The target is a mannose-1-phosphate guanyltransferase C-terminal domain-containing protein from the flowering plant group Pentapetalae, possibly just one domain of it. The binder is a nanobody, numbered sequentially along its chain.

Target sequence: MVLPGFWMDIVDESAKIGEGCLIGPHVAIGSGCIVESGVRLSRCTLMRGVHVKKHACISTSIIGWHSTVGQWARVENMTILGKDVHVRDEIYSNGGVVLPHKEIKSNILNSEIVM

Starting nanobody: QVQLVESGGGPVEAGGSLRLSCAASGRISSNAPMAWFRQAPGKEREFLSVLYWSNGRTSIADSVKGRFTMSRDPAKITVYLQMNGLKPEDTAVYYCAAVQYDIDYPRFKLDITIDWGQGTQVTVSS

A model of the two together, with the target as the first chain:
Amino acid sequence: MVLPGFWMDIVDESAKIGEGCLIGPHVAIGSGCIVESGVRLSRCTLMRGVHVKKHACISTSIIGWHSTVGQWARVENMTILGKDVHVRDEIYSNGGVVLPHKEIKSNILNSEIVM
Amino acid sequence: QVQLVESGGGPVEAGGSLRLSCAASGRISSNAPMAWFRQAPGKEREFLSVLYWSNGRTSIADSVKGRFTMSRDPAKITVYLQMNGLKPEDTAVYYCAAVQYDIDYPRFKLDITIDWGQGTQVTVSS
């Protein structure tokens, strides 16, 4: 897994960012993303059309296009979500690699491949 | 794009050990994780372990923790699965996998696919 190396944050102008978010360092946000209020993002990439719900925390991870990250979810440590992956509210992912079209209903406590 | 060849399977008595090998040929990104899965007859493939090639970090499924370990040969693109304390329920085809990332940075798209080996049969007799 290779995370993009960014000198600064890159946020597409079409992205909708809610109140009270903390974005950065090293964040890229693709077109059409929705980042709800109170979200914290660091060292991560949100692909096109990603929806991050209130108070979620994403760090050192890549979120595939059209995926959702639930309220209060915590996604970290080189987690890679494929296309159209839906992380339920309050889920924790520690380095999960999730193939497309999955719903994550339970925590990923150690790196694993979900297919 | 990458070809994976598993070896080391075969029959073994309960309580025994086997070491599976998976040799990769073709291009593998240094950041692509490699993994072991198994599939028993009539069941879906089960994740067993993953190894991140660049730093050697591994993770193993709870169902086999303490009995199975994953390792690599950094001089060759080869990963291993050491299986100890084998039980009849470990009988399955064991597959090596390489996870491929296809990132389209200009379009902010990510595709994840898995390249599979052909599998090696492990049969544990009681």

The site spans strands and loops of the target, including Ala28 to Gly30, Thr45 to Arg48, Trp65, Met78 to Gly82, Val97 to Leu99 and Asn110 to Met115. The nanobody meets it with CDR2, CDR3 and part of its framework. All structures and outcomes here are computed, and none has been confirmed by experiment. Each trial changes the best design so far, called the parent.

The binder's Leu110, in CDR3, rests against target Met47 and hydrogen-bonds through its backbone to target Trp65. Relative to the parent, is L110E a tighter or a looser binder? Far looser, by prediction. The variant has no reliable modelled placement, plausibly because a carboxylate is costly to bury where leucine covered a methionine.

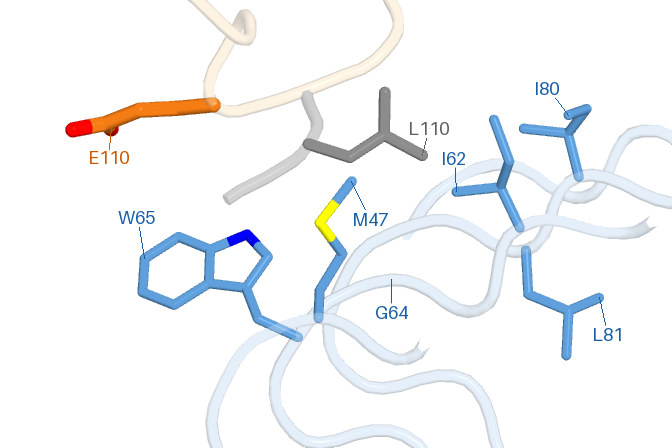
L110E overlaid on the parent's pose near target Met47 and Trp65, with the old side chain gray, the new one orange and target residues blue. Only one of the repeated predictions is pictured each time, with dashes for its possible hydrogen bonds; the text follows the consensus of the predictions, so the two can differ.

In CDR3, Arg107 grazes target Arg48, Lys109 lies near that same positive charge and against target Trp65, and Ile112 contacts target Gly82 and Leu99. Would R107G/K109T/I112F bind more weakly or more strongly? Much more weakly, the prediction says. Thr109 keeps the tryptophan contact, and Phe112 adds target Ile80 and Val97, so the contacts do not explain the loss. Glycine may loosen the loop, or the ring may crowd its site.

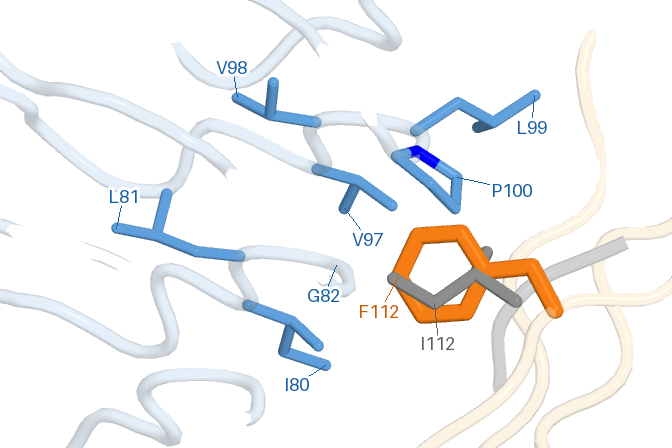
I112F beside target Ile80, Gly82, Val97 and Leu99.

Pro33 in CDR1 has no lasting contact, while Tyr101 in CDR3 touches target Met1 and Ile80. Does P33V/Y101F damage binding? It doesn't; predicted binding improves, and this becomes the parent. Val33 brushes target Ile113, Phe101 lies against target Ile80 and Val97, and the binder's Tyr52 gains a hydrogen bond to target Ser111. A ring without a hydroxyl may suit this nonpolar patch, though either change could be responsible.

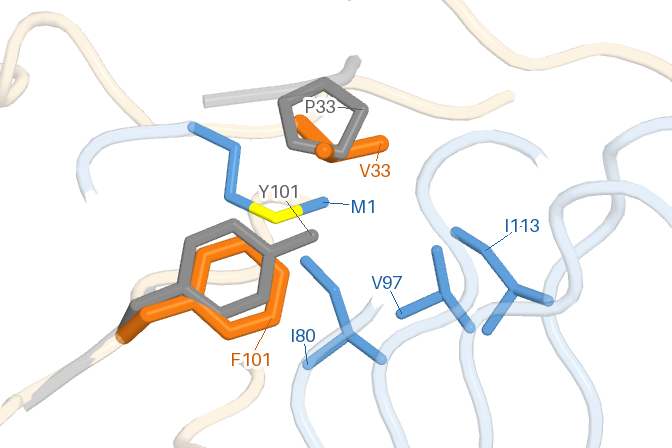
P33V/Y101F with target Met1, Ile80, Val97 and Ile113.

The binder's Phe108 nestles among target Ala28, Ile29, Gly30, Thr45, Met47 and Arg48. It and Arg107 both form backbone hydrogen bonds with that arginine, and Lys109 leans on target Trp65. Is R107D/F108Y/K109N a help, a hindrance or neither? A large predicted hindrance. Tyr108 leaves the pocket and only skims the tryptophan, which Asn109 still touches. Asp107 hydrogen-bonds to target Ser31 but approaches the like charge of target Asp12. The vacated pocket is a likely cause, although the changes are not separated.

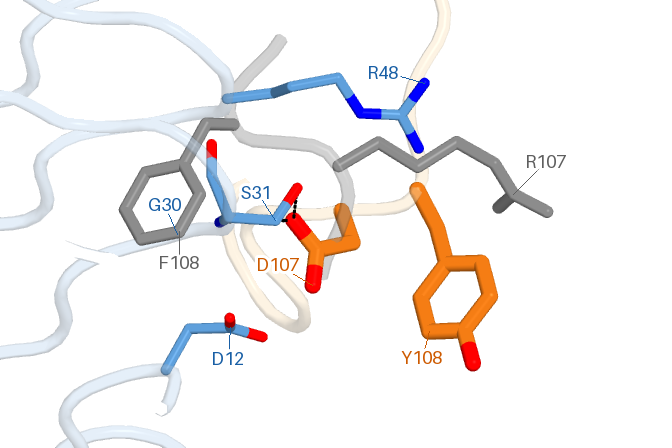
R107D/F108Y near target Asp12, Gly30, Ser31 and Arg48, with the parent overlaid on the new pose.

Val99 in CDR3 makes only glancing contact with target Val97 and Ile113. Does V99Y strengthen, weaken or preserve binding? It weakens it greatly, by this estimate. No dependable complex emerges, suggesting that there is too little room here for tyrosine.

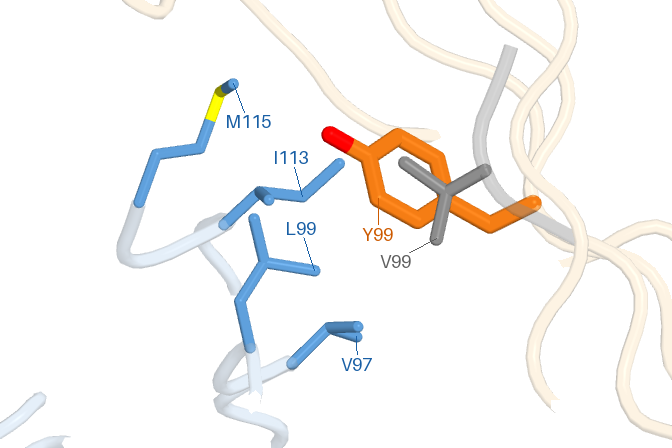
V99Y among target Val97, Leu99, Ile113 and Met115.

The binder's Lys109 still rests on target Trp65. Would K109E count as an affinity-maturing change? Yes, predicted affinity rises, and the change is carried forward. Glu109 keeps that contact and forms a salt bridge with target Arg48. Replacing a positive charge with a negative one beside the arginine probably accounts for the gain.

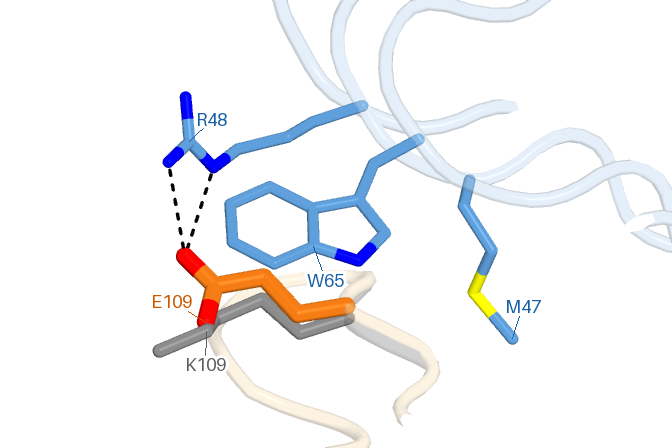
K109E beside target Met47, Arg48 and Trp65.

Tyr105 in CDR3 lies against target Pro4 and Phe6. Is Y105R a tighter or a looser binder than the parent? Neither; predicted affinity is about the same, so the parent stays. Arg105 keeps contact with target Phe6 and hydrogen-bonds to the backbone of target Gly5, apparently an even trade.

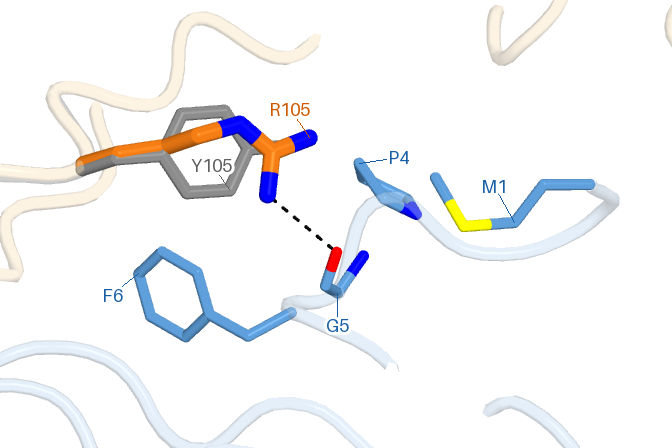
Y105R near target Pro4, Gly5 and Phe6.

Tyr52 in CDR2 touches target Met1 and hydrogen-bonds to target Ser111 and the Gly95 backbone. The binder's Tyr105 meets target Pro4 and Phe6, and its Arg107 brushes target Arg48. Would Y52R/Y105R/R107D bind more weakly or more strongly? Much more weakly, in the model. Arg52 keeps the hydrogen bonds and adds one to the target's Met78 backbone, but Arg105 has no stable contact, Asp107 makes only faint ones, and the pose shifts. With Y105R neutral alone, suspicion falls on the other changes or their combination.

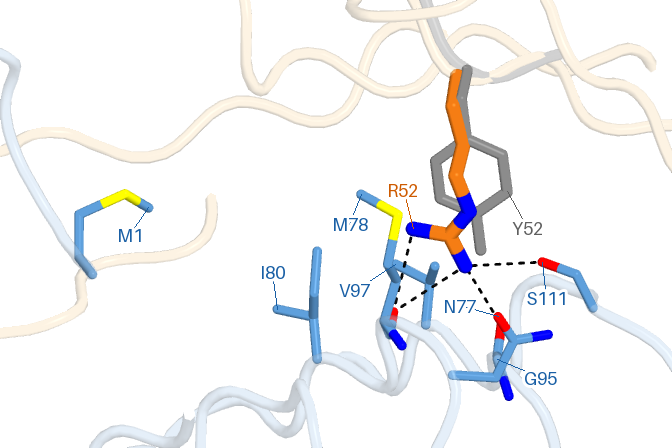
Y52R near target Met78, Gly95 and Ser111.

Asn31 in CDR1 skims target Met1 and Val2, the binder's Tyr105 contacts target Pro4 and Phe6, and its Glu109 pairs with target Arg48. Does N31D/Y105K/E109D damage binding? It does; predicted binding suffers. Asp31 remains peripheral and Lys105 finds no regular partner. Asp109 retains the salt bridge, but the binder's Phe108 loses target Thr45 and Arg48. The shorter acid may tug the loop out of position.

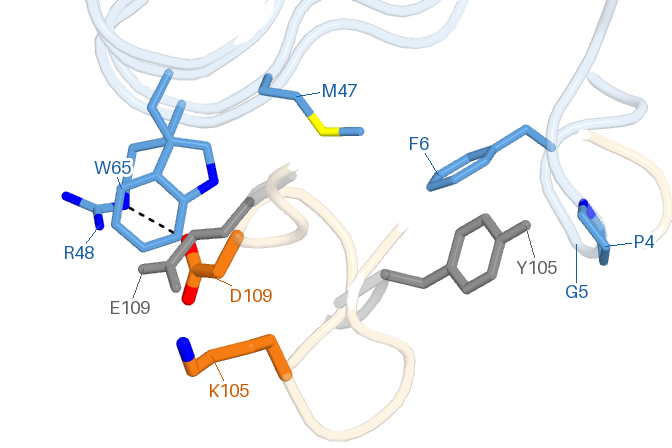
Y105K/E109D with target Pro4, Phe6, Arg48 and Trp65.

The parent still has Asn31 near the target's N-terminus, Tyr52 bonded to target Gly95 and Ser111, and Tyr105 against target Pro4 and Phe6. What is the verdict on N31D/Y52R/Y105R: help, hindrance or neither? A predicted help, and it becomes the parent. Asp31 and Arg105 make no persistent contacts. Arg52 lies along target Met78 and hydrogen-bonds to target Ser111 and the backbones of Met78 and Gly95, which may explain the gain. The same arginines fared badly alongside R107D, implicating that change, although N31D also differs between the two trials.

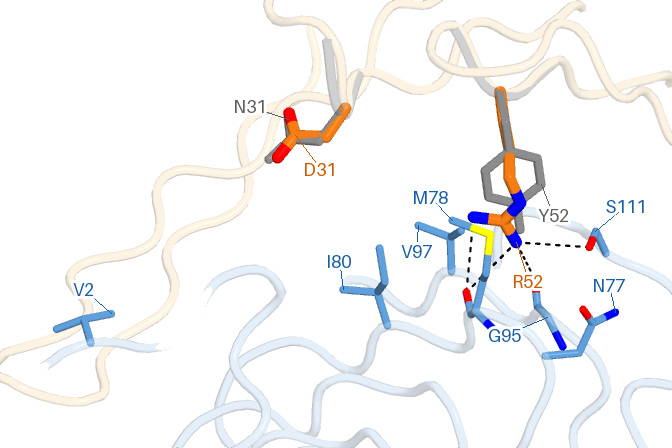
N31D/Y52R with target Val2, Met78, Gly95 and Ser111.

The binder's Val99 lightly touches target Val97 and Ile113, and its Leu110 engages target Met47 and Trp65. Does V99I/L110K strengthen, weaken or preserve binding? It weakens it sharply, by this estimate. Ile99 settles against target Ile113, but Lys110 hardly reaches leucine's partners and loses the backbone hydrogen bond. Both charges tried at binder position 110 accompany large losses, suggesting a need for a nonpolar side chain, though V99I may contribute here.

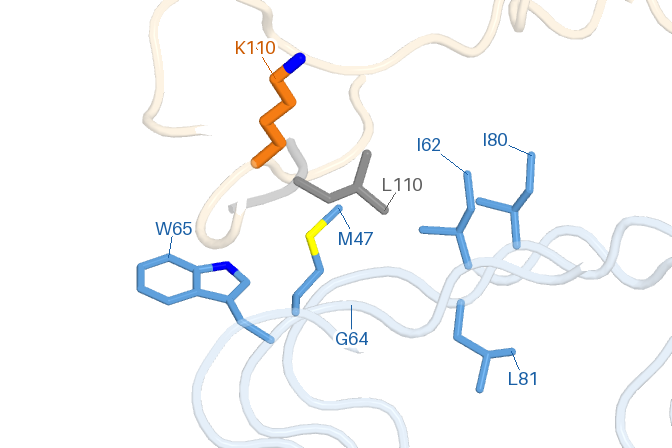
L110K near target Met47, Ile62 and Trp65.

Ser59 in CDR2 hydrogen-bonds to the backbone of target Ser111, while the binder's Phe108 fills its pocket by target Met47. Would S59H/F108T mature affinity? No, predicted affinity erodes badly. His59 touches target Asn110 and Ser111 without the hydrogen bond, and Thr108 merely grazes target Trp65. Threonine is probably too small and polar to replace the ring, but either loss could matter.

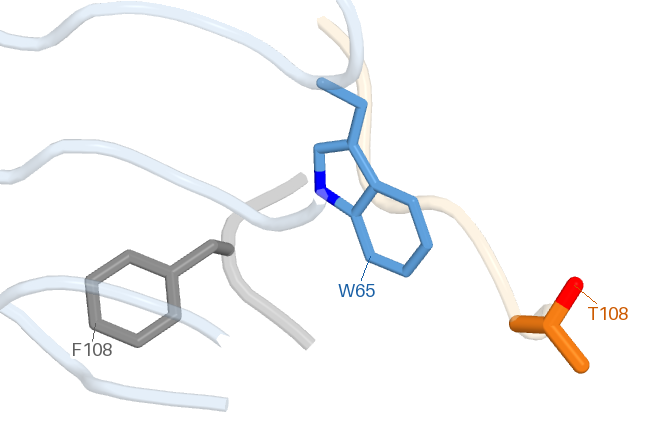
F108T near target Trp65, with the parent overlaid on the new pose.

Along from the pocket-bound Phe108 in CDR3, Asp111 just brushes target Trp65. Is F108H/D111I a tighter or a looser binder? Far looser, as computed, with no trustworthy placement on the target. Histidine may be too polar for the pocket, and isoleucine could also disturb the loop.

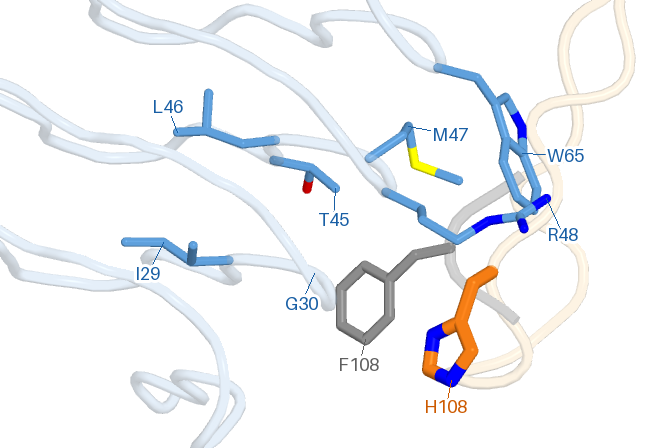
F108H among target Ile29, Gly30, Thr45, Met47 and Arg48.

Late in CDR3, Ile112 sits against target Gly82 and Leu99, and Ile114 against target Met115. Would I112H/I114V bind more weakly or more strongly? Much more weakly, most likely, as the model settles on no clear complex. One change adds polarity and the other removes bulk, and either might spoil this hydrophobic contact.

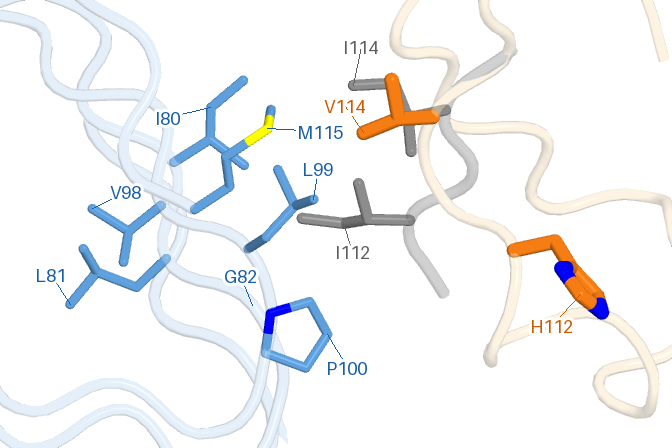
I112H/I114V overlaid on the parent's pose near target Gly82, Leu99 and Met115.

The parent's Phe108 reaches from target Ala28 across to Arg48, whose backbone it hydrogen-bonds. Does F108W damage binding? It does; predicted binding suffers severely. Trp108 only skirts target Arg48 and Trp65, and the backbone bond is gone. This lone change suggests a pocket closely fitted to phenylalanine, consistent with the losses in variants carrying tyrosine, threonine or histidine.

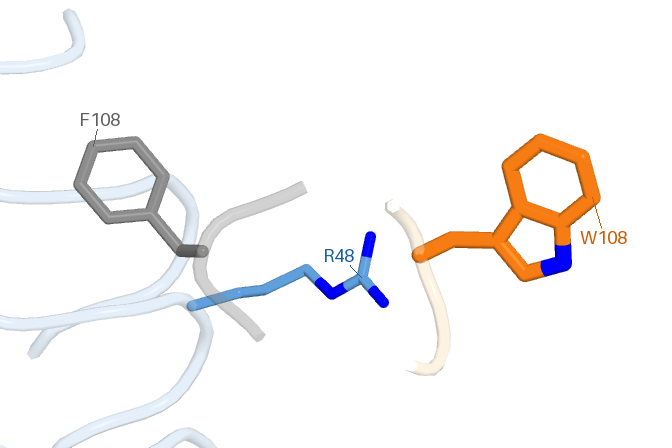
F108W near target Arg48, with the parent overlaid on the new pose.

The binder's Ser59 bonds to the target's Ser111 backbone, and its Glu109 contacts target Arg48 and Trp65. Is S59D/E109D a help, a hindrance or neither? A major hindrance, by prediction. Both aspartates preserve those interactions, so the contacts explain little of the drop. The binder's Phe108 does lose target Thr45, as in the earlier E109D variant, hinting that glutamate's length matters.

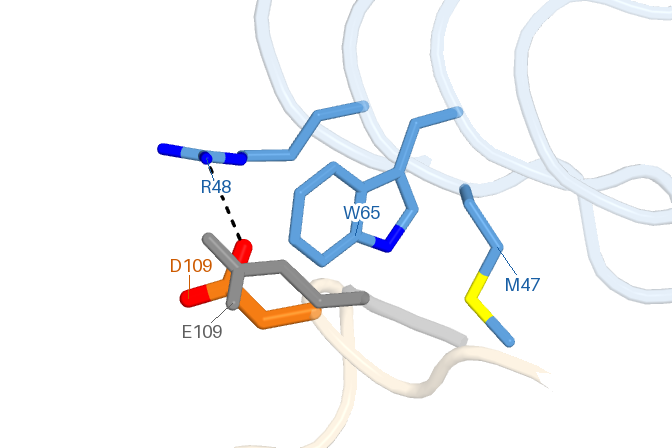
E109D beside target Met47, Arg48 and Trp65.

The binder's Arg52 hydrogen-bonds to target Met78, Gly95 and Ser111, and its Ile112 covers target Gly82 and Leu99. Does R52V/I112V strengthen, weaken or preserve binding? It weakens it greatly, by this estimate, and the binding mode becomes uncertain. Valine cannot supply arginine's side-chain hydrogen bonds and fills less space than isoleucine, so both changes may contribute.

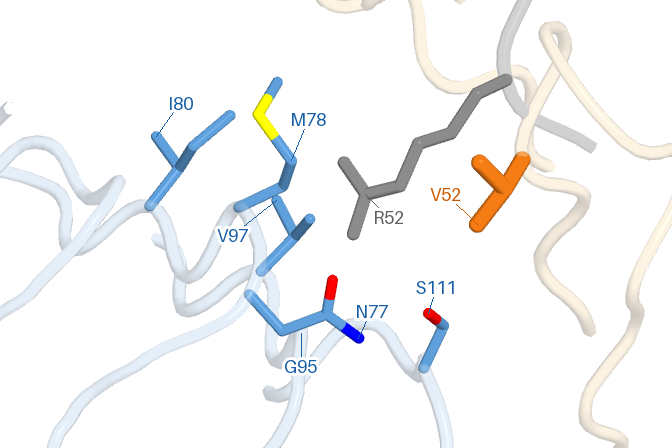
R52V near target Met78, Gly95 and Ser111.

The best design overall carries N31D/P33V/Y52R/Y101F/Y105R/K109E. It has a confidently modelled interface and is predicted to bind far better than the starting nanobody.

Final sequence: QVQLVESGGGPVEAGGSLRLSCAASGRISSDAVMAWFRQAPGKEREFLSVLRWSNGRTSIADSVKGRFTMSRDPAKITVYLQMNGLKPEDTAVYYCAAVQFDIDRPRFELDITIDWGQGTQVTVSS

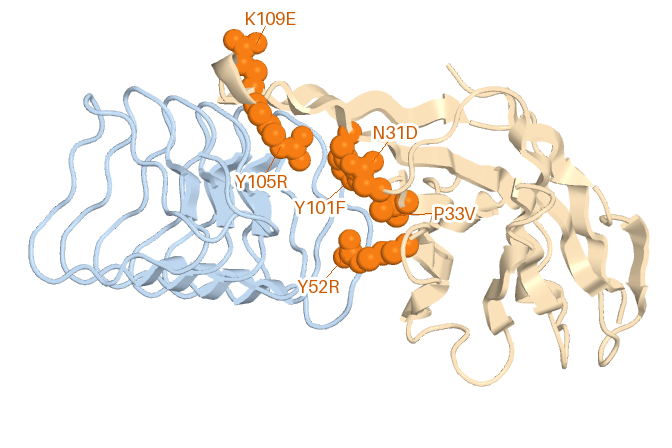
The final complex, with the target pale blue, the binder pale orange and side chains that differ from the start as orange spheres.

The predictions favor a binder that fits phenylalanine at position 108 into the target pocket around Gly30, Thr45 and Met47, followed by Glu109 to pair with target Arg48 and a nonpolar Leu110 against target Met47. The binder's Phe101, Ile112 and Ile114 cover hydrophobic surface at target Ile80, Val97, Leu99 and Met115, while its framework Phe37, Phe47 and Trp116, never varied, lie over the target's C-terminal stretch. In CDR2, the favored design has a long hydrogen-bond donor, Arg52, reaching target backbone, and a small Ser59 beside target Ser111. Binder position 105 appears more forgiving, accepting tyrosine or arginine.

The predictions argue against replacing the binder's Phe108, putting a charge at its position 110 or placing a bulky ring at 99. Shortening its Glu109 or changing its Ser59, Arg107 or Ile112 also looks unfavorable, though that evidence comes only from combined changes.